# A nanobody against a bacterial DUF6194 protein

We begin with a nanobody seated against a bacterial DUF6194 domain-containing protein. Every structure and binding outcome here is a computer prediction, not a measurement.

The starting design: QVQLVESGGALVQPGGSLRLSCAASGFTYWGSFIRWYRQAPGKEREWVATIADVGGIAAYEDSVKGRFTISRDDARNTVYLQMNSLKPEDTAVYYCAKFWWDSERRILAESWGQGTQVTVSS

The target: MTEDEIRRLLSGSPSVQVQVATCGDGSPEMAWGDTFFFTRDEHGMARKMPFATIVTKDYRGFDMASKLDRGGLFRLNIELGREAFTELFGFAPRELEKRRGDIDYAALDIWFPHPIYGAQGWSSIINPSSASAERAKALLALARERSLKRGG

Numbering runs sequentially along each chain, not by an antibody scheme. The binder's CDR3 lies along the target's D25–P28 loop and reaches its strand residues F36 and F38. Parts of CDR1 and CDR2, with framework residue W47, meet the target's R60–F62 loop. Each mutant is built on the best design so far, our working design, and compared with it.

## CDR3 and the edge of CDR2

Take A109R, in CDR3, where alanine only grazes target G26. Here the substitution raises predicted binding, and we carry it forward. Arginine brushes target G26 and P28, while binder I107 loses target S27. Such faint contacts don't explain the gain.

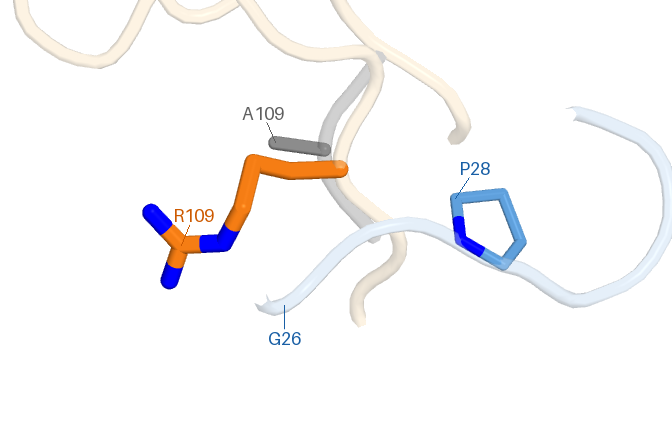
A109R beside target G26 and P28, with the old side chain gray, the new one orange and target residues blue. Here and below, any dashes link polar atoms that lie close in one sampled model; the discussion ignores those that don't recur across predictions.

Now pair A59Y in CDR2 with R109T. The alanine rests on target G61, and the arginine skims target G26 and P28. By the model's reckoning, this mutant is a far weaker binder than the working design. Tyrosine only grazes target G61, F62 and I116, and threonine target P28. Perhaps the ring cannot settle where a methyl group fits, though either substitution could be responsible.

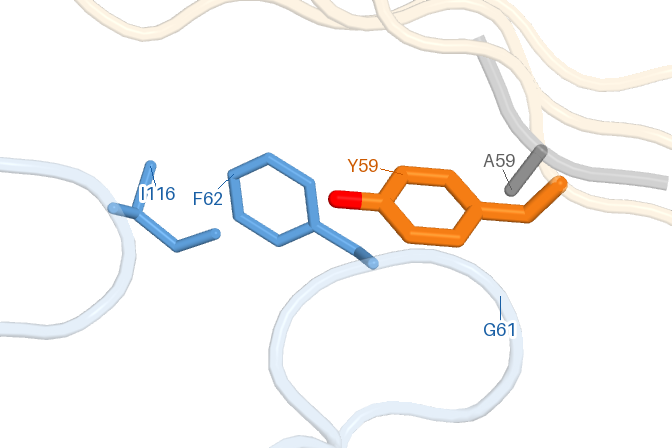
A59Y with target G61, F62 and I116.

Consider W101E. This CDR3 tryptophan lies against target F36, F38, M49 and P50, and hydrogen-bonds to the backbone of K48. We note that the mutant is predicted to bind far less tightly. No reliable pose emerges, but a carboxylate is presumably a poor replacement for a broad ring on so greasy a surface.

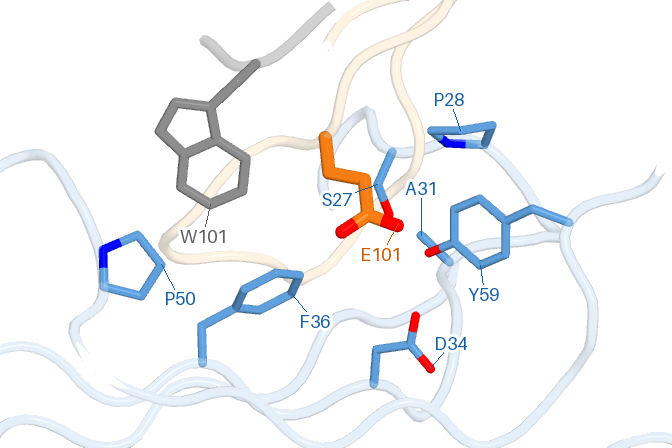
W101E laid onto the earlier design's pose, with target residues including P28, F36 and P50.

With I107K, we replace a CDR3 isoleucine that leans on target D25 and G26. Here the substitution lowers predicted binding. Lysine hydrogen-bonds to the backbone of target D25, which apparently does not repay the lost nonpolar contact. Notice that a nearby acid is no guarantee of a salt bridge.

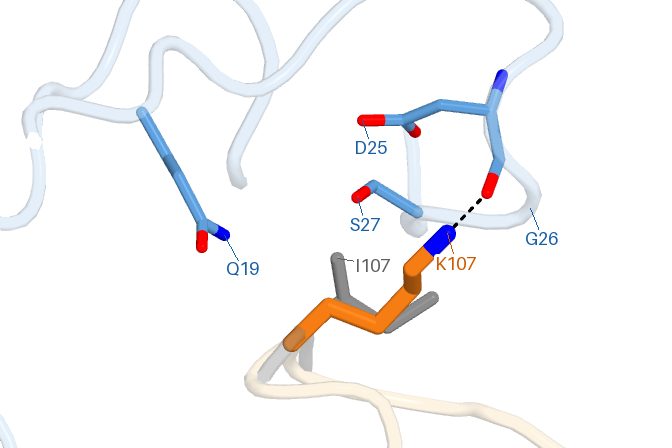
I107K with target Q19, D25, G26 and S27.

The next mutant changes the same isoleucine, I107L, and adds G56D in CDR2, where glycine has no lasting target contact. The model rates it a stronger binder, so both substitutions stay. Leucine rests on target D25, and the new aspartate finds no steady partner. Elsewhere, binder R35 gains target M30, and binder V54 gains target F62. The interface may settle differently, but we cannot credit either substitution alone.

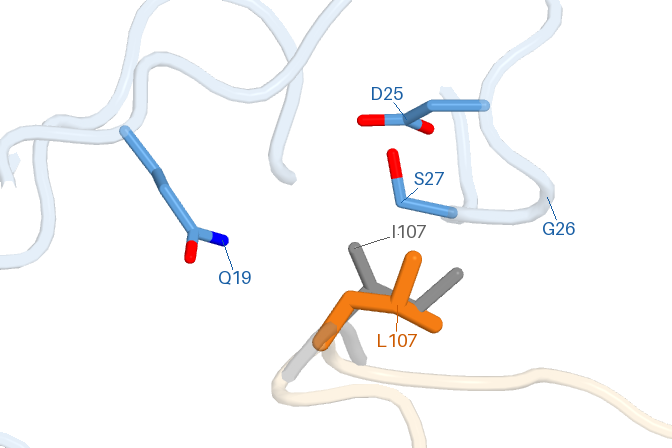
I107L with target Q19, D25, G26 and S27.

## CDR1 and its neighbouring loops

Now take G31M in CDR1 with E110I in CDR3. The glycine just reaches target Y117, and the glutamate lies on target P28. This mutant is predicted to bind more tightly, and both substitutions join the working design.

Methionine meets target Y59, and its backbone hydrogen-bonds to target Y117. Isoleucine keeps the proline contact. Binder Y29 gains target Y117 and Q120, and binder W30 gains target P50, although some contacts with target M30 and M49 disappear. A more engaged CDR1 and a nonpolar partner for proline could both contribute.

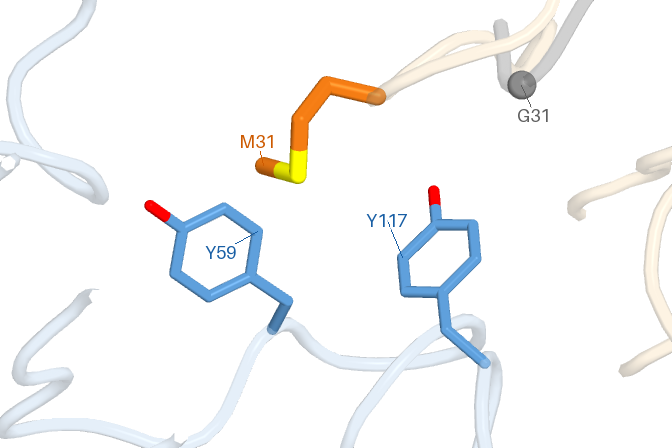
G31M with target Y59 and Y117, the old binder laid onto the new pose.

Next come Y29M and V54M. The CDR1 tyrosine touches target Y117 and Q120, while the CDR2 valine sits among target F62, I116 and Y117. Here the pair sharply lowers predicted binding. Binder M29 holds no steady contact, and M54 trades target F62 for Q120. Flexible methionines may lack the shapes these sites favor.

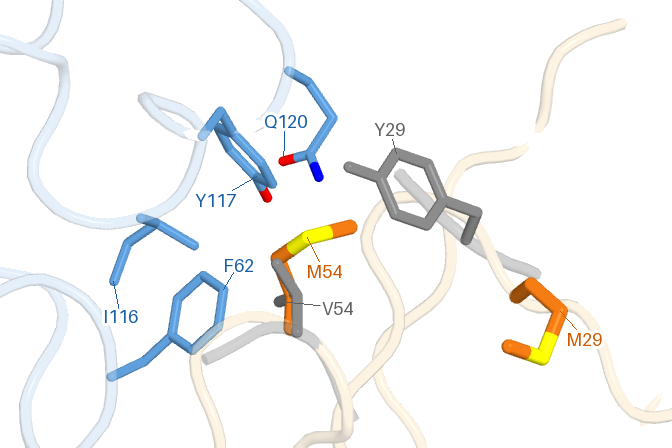
V54M and Y29M with target F62, I116, Y117 and Q120.

What about S103A, at a CDR3 serine resting against target K48? By the model's reckoning, this mutant is about as good a binder as the working design, which keeps its serine. Alanine makes the same contact, suggesting that the hydroxyl adds little.

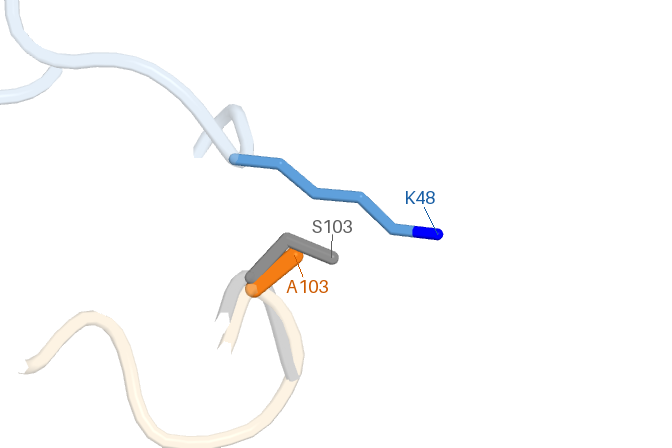
S103A beside target K48.

Now combine M31E with R106S. The methionine engages target Y59 and Y117. The CDR3 arginine lies along target F38 and A46, hydrogen-bonds to the backbones of A46 and R47, and bonds through its own backbone to target Q19. We find that the mutant is predicted to bind far less tightly. Its pose is too uncertain to read, but both substitutions plausibly give up useful nonpolar surface, including arginine's long stem.

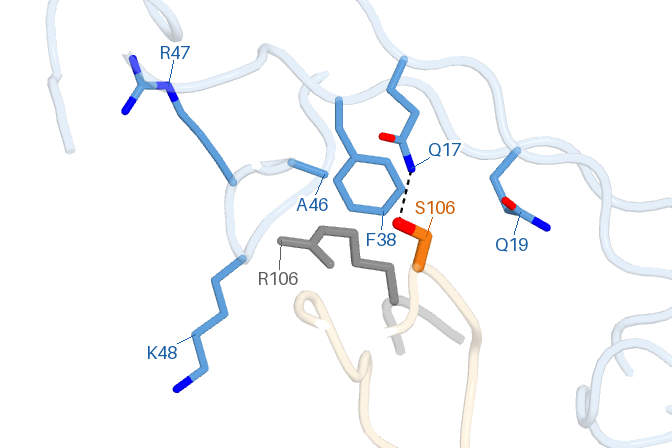
R106S with target residues including Q19, F38, A46 and R47.

Take W30V with S103Y. The CDR1 tryptophan spans target M49, P50, Y117 and W122, and the serine touches target K48. Here the substitutions lower predicted binding. Tyrosine reaches target K48 and M49, but valine has no lasting contact, and binder Y29 and M31 lose packing too. The likely cost is the missing ring, though this pair cannot prove it.

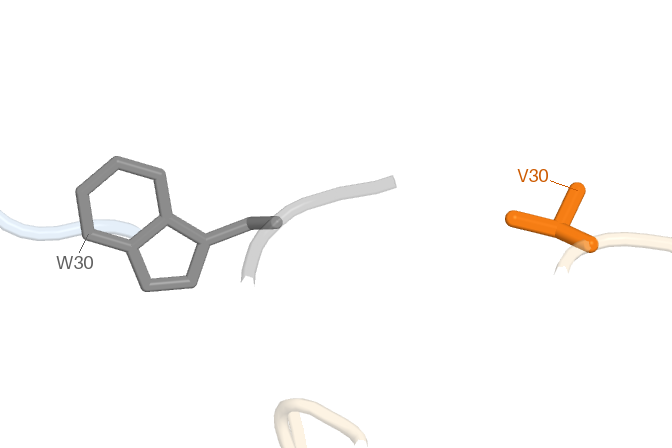
W30V, the old binder laid onto the new pose, with no target residue near enough to draw.

Consider M31W with V54P. The methionine lies against target Y59, and the valine against target F62, I116 and Y117. The model makes this a much weaker binder. Tryptophan keeps methionine's contacts and adds target F62, but proline retains only target Y117. Binder I57 loses target F62, and binder R109 loses a hydrogen bond that it now makes to target G26. Proline may distort CDR2, or tryptophan may crowd its neighbours.

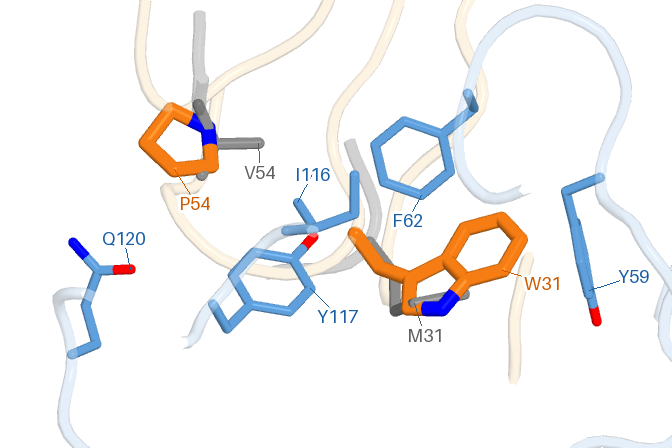
M31W and V54P with target Y59, F62, I116, Y117 and Q120.

## Around the target's P28 and P50

Now pair S32F with I110Y. The CDR1 serine skims target Y117, and the isoleucine rests on target P28. This mutant is expected to bind far less tightly than the working design. Phenylalanine still only skims Y117, while tyrosine contacts target S27 and P28. Binder Y29 loses its partners, and V54 loses target F62, so the added bulk may shift the binder's seating.

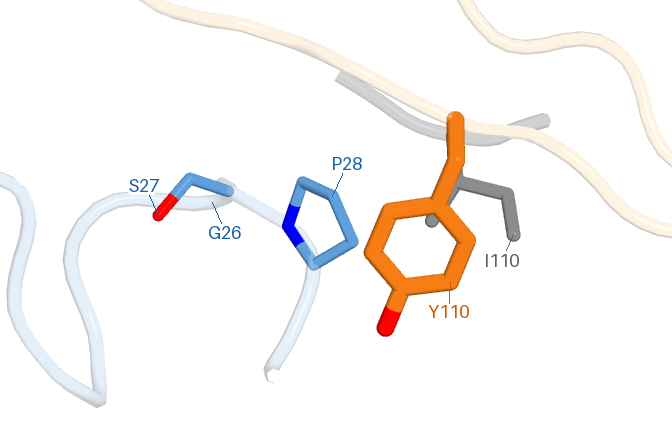
I110Y with target G26, S27 and P28.

Next is W30F with F99T. The tryptophan covers target M49, P50, Y117 and W122, and the CDR3 phenylalanine covers target P28 and M30. Here predicted binding falls. Binder F30 keeps only target M49 and P50, and T99 only target M30. Each smaller side chain covers less of the target, which probably accounts for the loss.

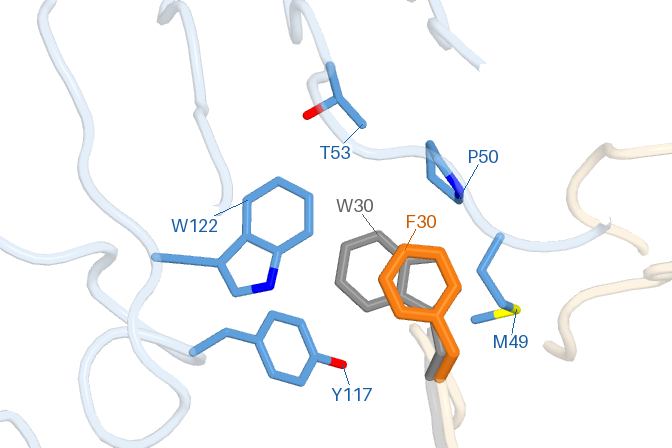
W30F with target M49, P50, T53, Y117 and W122.

Take L108F alone, at a CDR3 leucine that sits against target P28. By the model's reckoning, this is a far weaker binder. The ring keeps that contact and adds target F36. Yet binder Y29 loses target Y117 and Q120, and M31 moves its packing from target Y59 to Y117. A local gain seems to come at CDR1's expense.

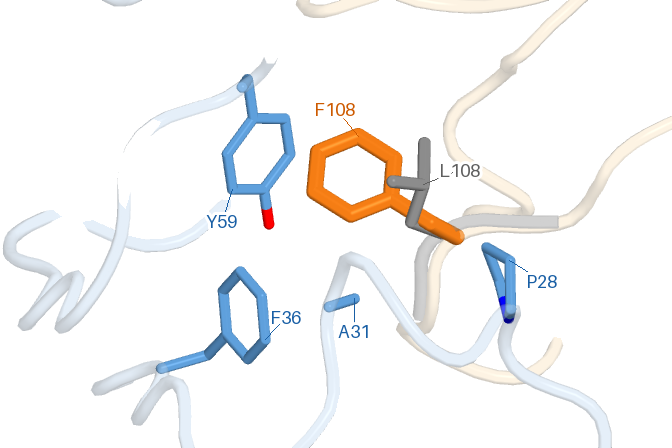
L108F with target P28, A31, F36 and Y59.

Now combine W30F with R109Y. The tryptophan again bridges target M49, P50, Y117 and W122, and the arginine hydrogen-bonds to the backbone of target G26. We note a mutant predicted to bind far less tightly. Phenylalanine again misses target Y117 and W122, while tyrosine merely brushes target G26 and P28. Lost coverage and the lost hydrogen bond may add up.

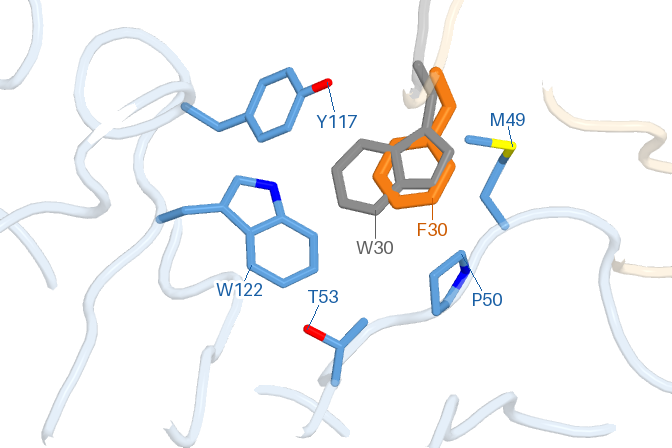
W30F amid target M49, P50, T53, Y117 and W122.

## The whole interface

The best design overall carries G31M, G56D, I107L, A109R and E110I. It is predicted to bind far better than the start, with a confidently modelled interface.

Its sequence: QVQLVESGGALVQPGGSLRLSCAASGFTYWMSFIRWYRQAPGKEREWVATIADVGDIAAYEDSVKGRFTISRDDARNTVYLQMNSLKPEDTAVYYCAKFWWDSERRLLRISWGQGTQVTVSS

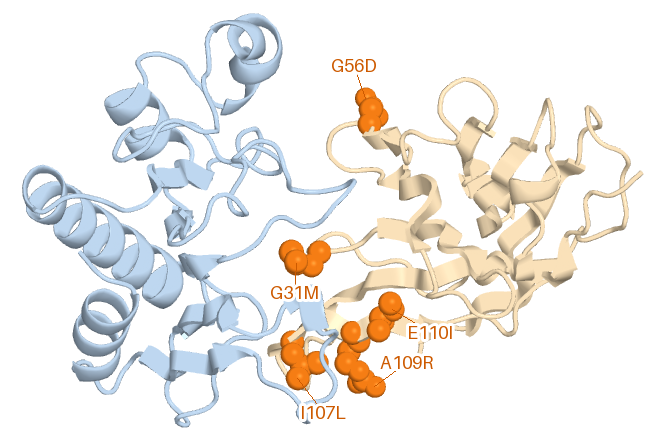
The final complex, target pale blue and binder pale orange, with side chains that differ from the start as orange spheres.

So what does this target want? The predictions favor broad aromatic cover: binder W101 over target F36 and F38 and, judging from paired substitutions, W30 across target M49, P50, Y117 and W122. Paired substitutions also point to binder Y29, M31 and a compact V54 around target Y59, F62 and Y117, and to a long, hydrogen-bonding R106 beside target F38 and A46.

Along the target's D25–P28 loop, they favor aliphatic side chains at binder positions 107, 108 and 110, with arginine at 109 and probably phenylalanine at 99. Binder position 59 seems best kept small, and 103 accepts serine or alanine.

They disfavor glutamate at binder position 101, lysine at 107, and mutants that shrink W30 or put new rings at 108–110. An extra contact in one loop can come with losses in another, so the predictions favor side chains that let CDR1, CDR2 and CDR3 all sit on the target together.